User: The target is a helix-turn-helix domain-containing protein from Alphaproteobacteria.

Target sequence: MTRSLFDDERIYVLGDAELELIGSREKLAQWRHRGVGPAFYKLGRKIVYRGADLNEWAEARRVEPMRADGLS

Starting minibinder: SLALARKERVKREIRQVIAELESLINSGLFSKGIVNLFSQFKAIAKDVLQEVADAPPDAIKVDPGEEPPDVAAMKRALRKILKKAQQ

Predicted starting complex, target first:
């Protein structure tokens, strides 16, 4: 059973402590300005992330360390 | 005025999104986790409605015939949630 970093059935609002796992508020803002980072929605003054989108983004950035067993 | 009419249109369209969320929540068709997602989104939509209600009409920018940006964003988010619910 795969465990994800965020709850796929949850919405996170910018400012939620759980988002610090992937970056500071300032880093997230820089990403949004540059058009990179997790998908988000601007709903009024709120920046909202779906947990599913955060997990999708995090998975795409997963890096396996080099290992002797054949990651060449 | 045109600005006031635009503001009232945006409020009306946000209220329609809220009503759709209420219908989905009450439908009996979705798991408890997905119903909780709809409820979180409904709470956010109510906050946005209040922000629009509090804004001066001049701050509301919507071209004639165009869907209000906040409403469009809400519908995109809802479609993603619904797509997940069908998996």
């Amino acid at each position: 059973m795969t465990r994800s970093l965020f709850d796929d059935e949850r919405i996170y609002v910018l400012g939620d402590a759980e988002l610090e796992l992937i970056g500071s508020r300032e880093k997230l803002a820089q990403w949004r300005h540059r058009g990179v980072g997790p998908a988000f929605y601007k709903l009024g003054r709120k920046i909202v992330y779906r947990g599913a989108d955060l997990n999708e983004w995090a998975e795409a950035r997963r890096v396996e360390p080099m290992r002797a067993d054949g990651l060449s | 005025s045109l600005a006031l009419a635009r503001k009232e249109r945006v409020k009306r369209e946000i209220r329609q999104v809220i009503a759709e969320l209420e219908s989905l929540i009450n439908s009996g068709l979705f798991s408890k986790g997905i119903v909780n997602l709809f409820s979180q989104f409904k709470a956010i939509a109510k906050d946005v409605l209040q922000e629009v209600a509090d804004a001066p009409p001049d701050a509301i920018k919507v071209d004639p015939g165009e869907e209000p940006p906040d409403v469009a964003a809400m519908k995109r988010a809802l479609r993603k949630i619904l797509k997940k619910a069908q998996q």

All structures and binding outcomes here are predictions, with no experiment behind them.

In binder helix 2, Ile44 rests against target Leu43 and Val48, and Asp47 forms a salt bridge with target Lys46. If we introduce I44E and D47K, should we expect the binder to improve?

Reply: No, expect a steep decline, so the starting design remains the current lead. The mutant has no reliable predicted binding mode. It probably suffers from placing a charge against hydrophobic side chains, from setting lysine beside lysine, or both.

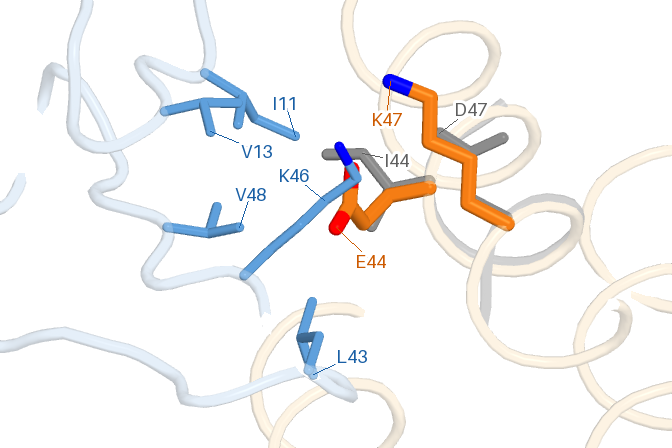
I44E and D47K overlaid on the earlier pose near target Leu43, Lys46 and Val48, with old side chains gray, new ones orange and target residues blue. Dashes in these pictures mark polar contacts in a single prediction; some don't hold up in repeat predictions, and the text doesn't count them.

User: In binder helix 3, Ala73 grazes target Tyr41, Lys42 and Leu43, while Ile81 grazes target Ile11 and Arg50. Should I expect A73Y with I81S to boost binding?

Reply: No, expect a large drop, with no dependable placement on the target. Tyrosine may be too bulky, or serine may weaken the binder's hydrophobic packing.

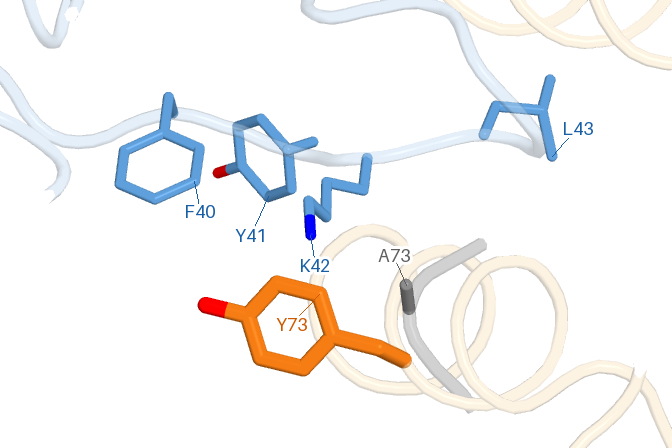
A73Y beside target Tyr41, Lys42 and Leu43.

User: In binder helix 2, Ile34 contacts target Glu9, and Val48 contacts target Leu43 and Gly44. Do I34R and V48H sacrifice predicted binding strength?

Reply: Yes, a great deal, and the new contacts are uncertain. Both changes replace hydrophobic side chains with larger, polar ones, and histidine may fit poorly against target Leu43.

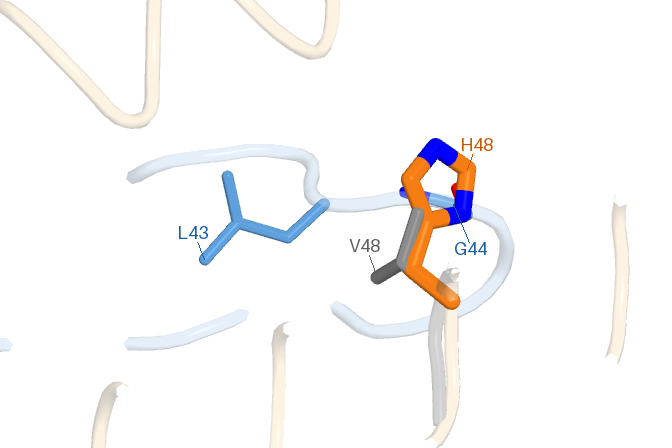
V48H overlaid on the earlier pose, by target Leu43 and Gly44.

User: The binder's loop residue Ser31 brushes target Glu9, and its helix 3 residue Lys84 forms a salt bridge with target Asp8. If we introduce S31Q and K84G, should we expect improvement?

Reply: No, expect a sharp decline, without a trustworthy model of the complex. Glycine cannot form the salt bridge and may loosen the helix, though S31Q could also contribute.

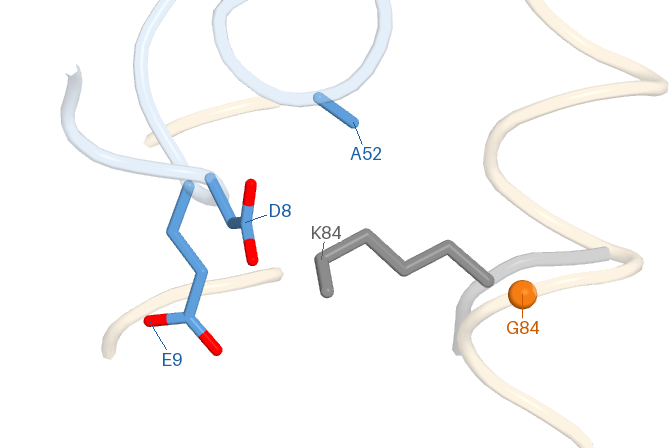
K84G overlaid on the earlier pose, near target Asp8 and Glu9.

User: Should I expect a boost from I34H and K84N, which replace the binder's contacts with target Glu9 and Asp8, respectively?

Reply: No, expect no meaningful change, and the starting design stays the current lead. Binder His34 only skims target Glu9, and binder Asn84 skims target Arg50. This suggests that neither the isoleucine contact nor the salt bridge is essential.

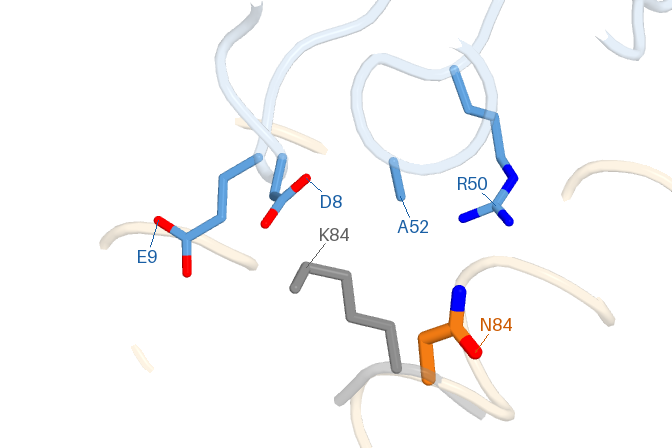
K84N near target Asp8 and Arg50.

User: Binder Val48 lies against target Leu43 and Gly44, and binder Ala77, in helix 3, against target Tyr41. Do V48T and A77V sacrifice predicted strength?

Reply: Yes, the predicted loss is large, and no clear binding mode emerges. Threonine brings a hydroxyl to a hydrophobic contact, while valine adds bulk where space may be tight. Either could be responsible.

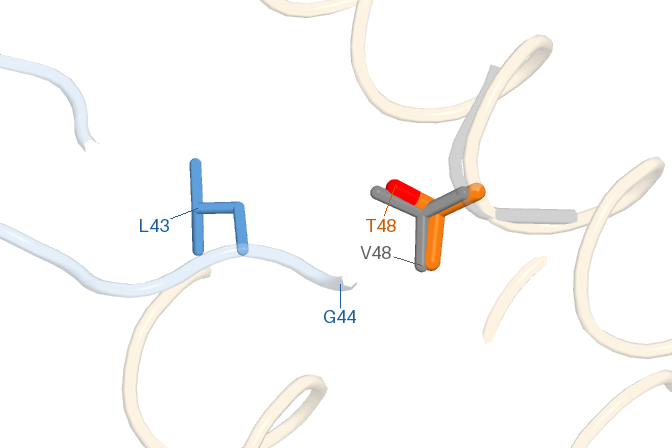
V48T overlaid on the earlier pose, by target Leu43 and Gly44.

User: Binder Phe41, in helix 2, sits against target Ile11 and Leu43, and binder Lys84 pairs with target Asp8. If we introduce F41L and K84Q, should we expect improvement?

Reply: Yes, a large improvement is expected, and this mutant becomes the current lead. Binder Leu41 touches the same residues only lightly, while Gln84 hydrogen-bonds to the target's Asp8 backbone and to its Arg50. Elsewhere, binder Asn36 gains a hydrogen bond to the target's Glu9 backbone, and binder Glu51 loses its packing against target Gly44. A neutral amide plausibly suits the nearby arginine better than lysine does, and leucine may let the helix settle differently, but the effects cannot be separated.

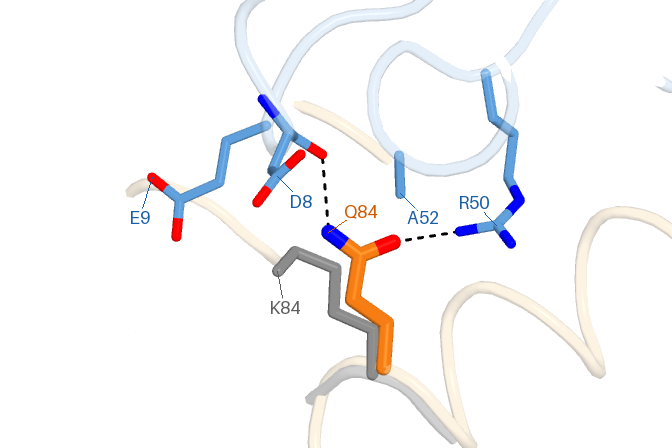
K84Q near target Asp8, Glu9 and Arg50.

User: Binder Val48 meets target Leu43 and Gly44, and binder Gln84 now bonds to target Asp8 and Arg50. Should I expect V48L with Q84S to boost binding?

Reply: No, expect it to fall far below the current lead, with its placement unresolved. Serine is probably too short to make both hydrogen bonds, and leucine may crowd the target's Gly44 loop.

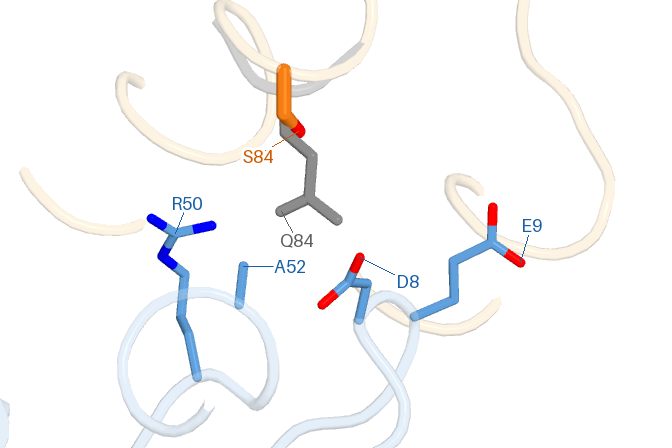
Q84S overlaid on the earlier pose, near target Asp8 and Arg50.

User: Binder Ile44 contacts Leu43 and Val48 on the target's strands. Does I44L sacrifice predicted strength?

Reply: No, predicted strength improves, and I44L joins the current lead. Leu44 keeps both contacts and also reaches target Ile11, although binder Asp47 loses its packing against target Lys46. Leucine is the same size but branches farther from the backbone, which seems to fit this hydrophobic patch better.

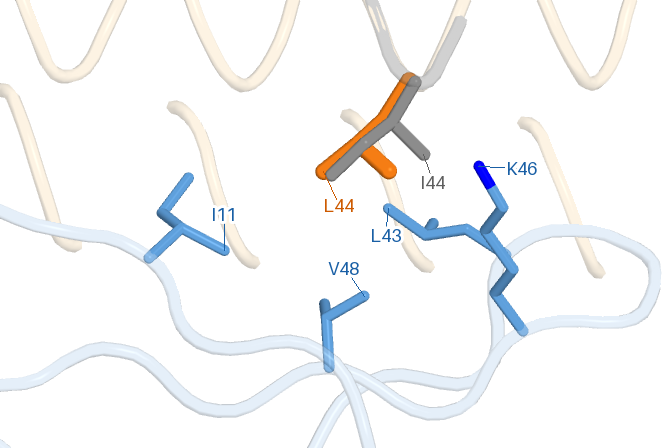
I44L among target Ile11, Leu43 and Val48.

User: Binder Glu51, in helix 2, makes a salt bridge with target Arg45 and a hydrogen bond to its backbone. Binder Lys80, in helix 3, lies against target Arg50 despite their like charges. If we introduce E51Q and K80Y, should we expect improvement?

Reply: No, expect a severe decline, with no reliable contacts to inspect. Losing the salt bridge or accommodating an aromatic ring may outweigh any relief from charge repulsion.

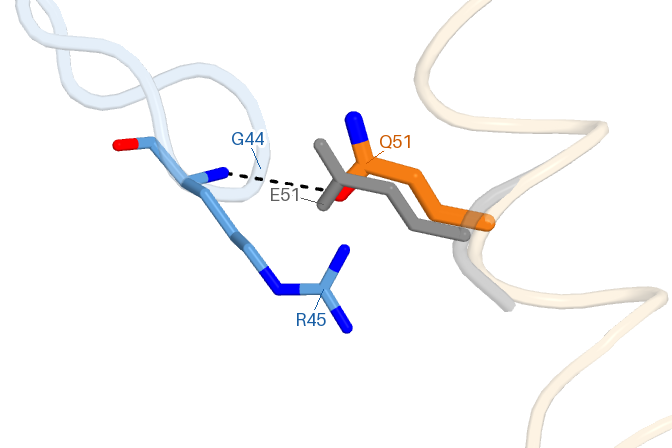
E51Q beside target Gly44 and Arg45.

User: With binder Glu51 holding target Arg45 and binder Ala77 against target Tyr41, should I expect a boost from E51A and A77R?

Reply: No, expect much weaker binding and an uncertain complex. Alanine gives up the charge pairing, and arginine may be too large for the space beside target Tyr41.

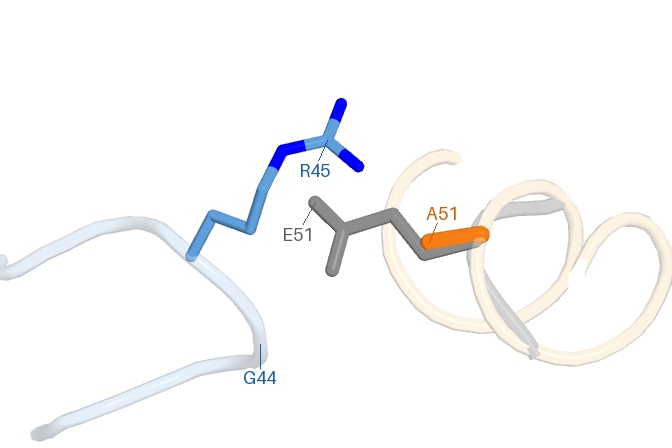
E51A overlaid on the earlier pose, by target Gly44 and Arg45.

User: Binder Leu41 lightly touches target Ile11 and Leu43, and binder Arg76, in helix 3, brushes target Tyr41. Do L41G and R76M sacrifice predicted strength?

Reply: Yes, heavily, and the mutant cannot be placed with confidence. Such faint contacts do not explain the loss. Glycine may destabilize helix 2 or leave a cavity in the binder.

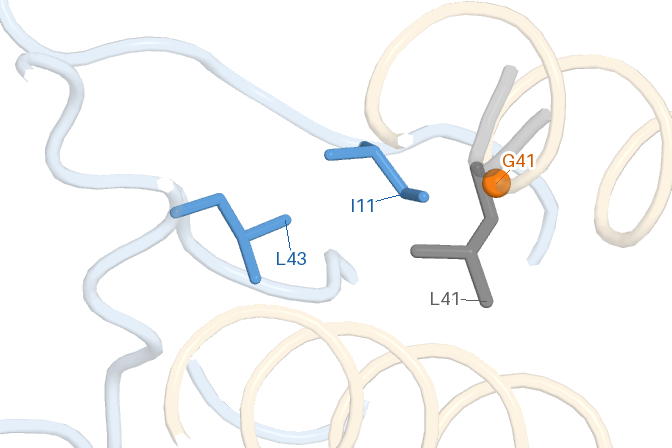
L41G overlaid on the earlier pose, near target Ile11 and Leu43.

User: Binder Leu44 covers target Ile11, Leu43 and Val48, while binder Glu51 engages target Arg45. If we introduce L44A and E51D, should we expect improvement?

Reply: No, expect a major decline, without a convincing binding mode. Both side chains get shorter, so alanine probably leaves the patch uncovered and aspartate may fall short of its partner.

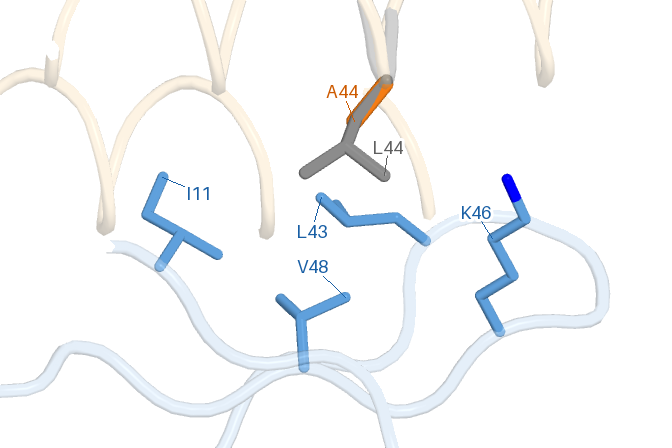
L44A overlaid on the earlier pose, near target Ile11, Leu43 and Val48.

User: Should I expect L44F alone, on that same hydrophobic patch, to boost binding?

Reply: No, expect a large loss, with the new contacts unresolved. Phenylalanine is hydrophobic too, so its larger, rigid ring is the likely problem.

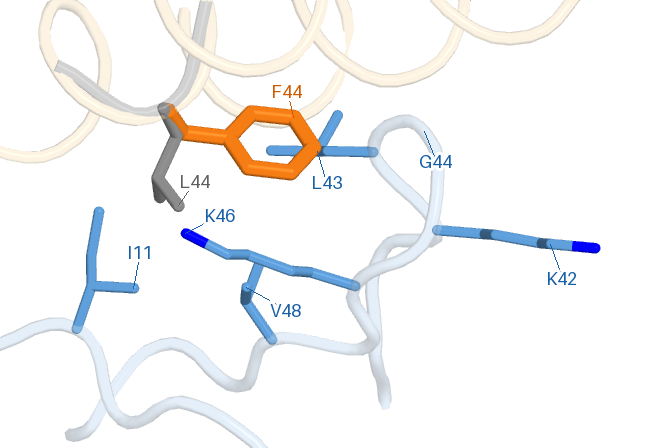
L44F overlaid on the earlier pose, near target Ile11, Leu43 and Val48.

User: Binder Gln40, in helix 2, lies against target Arg10 and Ile11 and hydrogen-bonds to the latter's backbone. Does Q40W sacrifice predicted strength?

Reply: Yes, predicted strength drops sharply, and no dependable arrangement emerges. Tryptophan probably cannot reproduce the amide's hydrogen bonding and may collide with the target's strand.

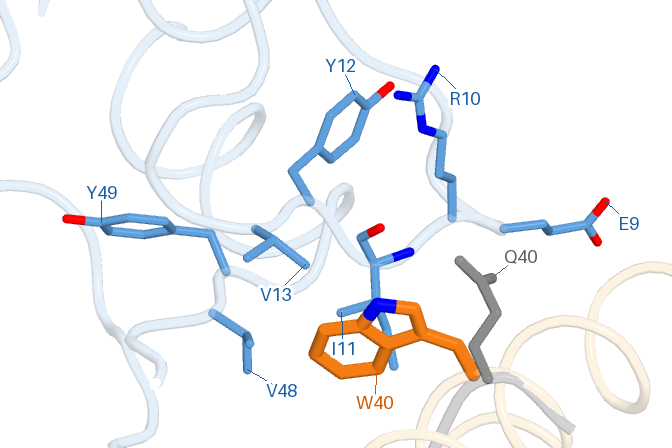
Q40W overlaid on the earlier pose, near target Arg10, Ile11 and Tyr12.

User: Binder Ala73 only grazes target Tyr41, Lys42 and Leu43, and binder Arg76 skims that tyrosine. If we introduce A73V and R76A, should we expect improvement?

Reply: Yes, improvement is expected, and both changes enter the current lead. Val73 sits firmly against target Tyr41 and Leu43, while Ala76 still just skims the tyrosine. Binder Met74 gains contact with target Leu43, and binder Val48 loses its packing against target Gly44. Valine may fill a small gap, though R76A could contribute too.

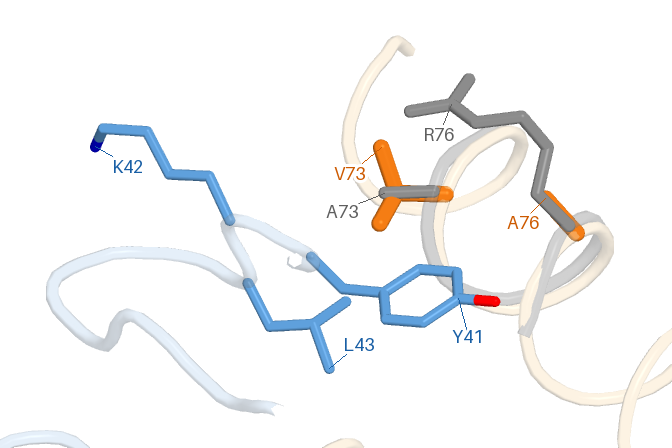
A73V and R76A beside target Tyr41, Lys42 and Leu43.

User: Binder Phe30, in a loop, has no lasting target contact, while binder Val73 meets target Tyr41 and Leu43. Should I expect F30Y with V73A to boost binding?

Reply: No, expect about the same, so the current lead stands. Tyr30 makes no lasting contact either, and Ala73 returns to grazing the target. Binder Met74 loses its packing against target Leu43, but binder Gln40 and Val48 regain target Arg10 and Gly44, respectively. These shifts may offset each other, which cautions against crediting valine alone for the previous gain.

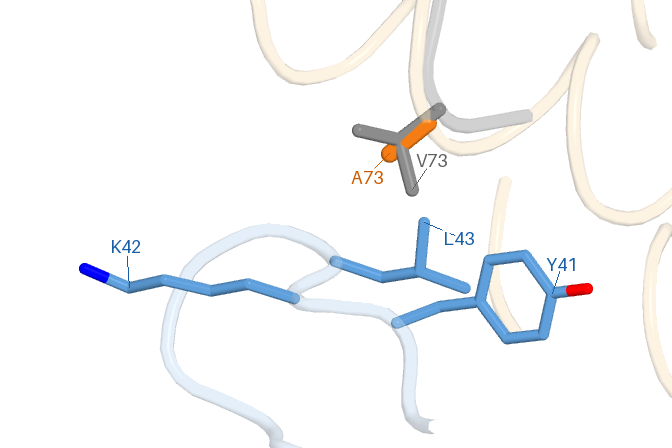
V73A beside target Tyr41, Lys42 and Leu43.

User: Which design ranks highest overall?

Reply: The one carrying F41L, I44L, A73V, R76A and K84Q. Its interface is confidently modelled, and it is predicted to bind far better than the starting design.

Its sequence: SLALARKERVKREIRQVIAELESLINSGLFSKGIVNLFSQLKALAKDVLQEVADAPPDAIKVDPGEEPPDVAVMKAALRKILKQAQQ

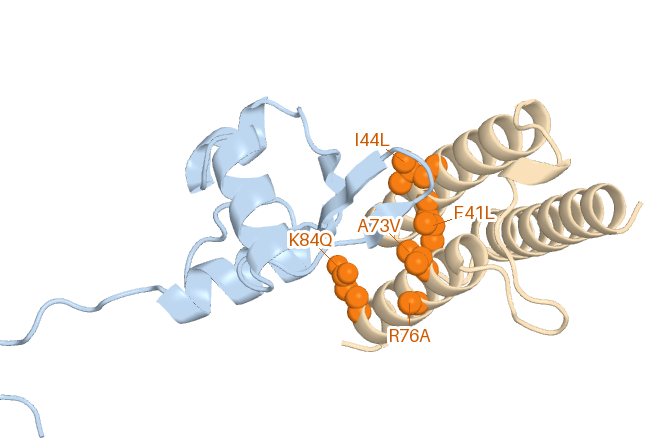
The whole final complex, with the target pale blue, the binder pale orange and side chains that differ from the start as orange spheres.

User: What does this target want from a binder?

Reply: The predictions favor moderately sized hydrophobic side chains over the target's Ile11, Tyr41, Leu43 and Val48. The binder supplies Leu37, Leu44 and Val48 from helix 2, and Val73, Met74 and Ala77 from helix 3. The clearest preference is at position 44, where leucine beats isoleucine and phenylalanine does far worse. Position 73 appears to accept alanine as well as valine.

Around that center, they favor polar groups that reach the target's backbone: binder Asn36 to target Glu9, Gln40 to Ile11, Glu51 to Arg45, Asp70 to Gly44, and Gln84 to Asp8. Binder Gln84 also bonds to target Arg50, against which binder Lys80 rests, and binder Asp47 pairs with target Lys46.

They argue against large aromatic rings at binder positions 40 and 44. Less certainly, because these changes come in pairs, they disfavor charge or a very small residue at 44, polarity or extra bulk at 48, larger residues at 77, replacing the acids at 47 and 51, and glycine within the helices.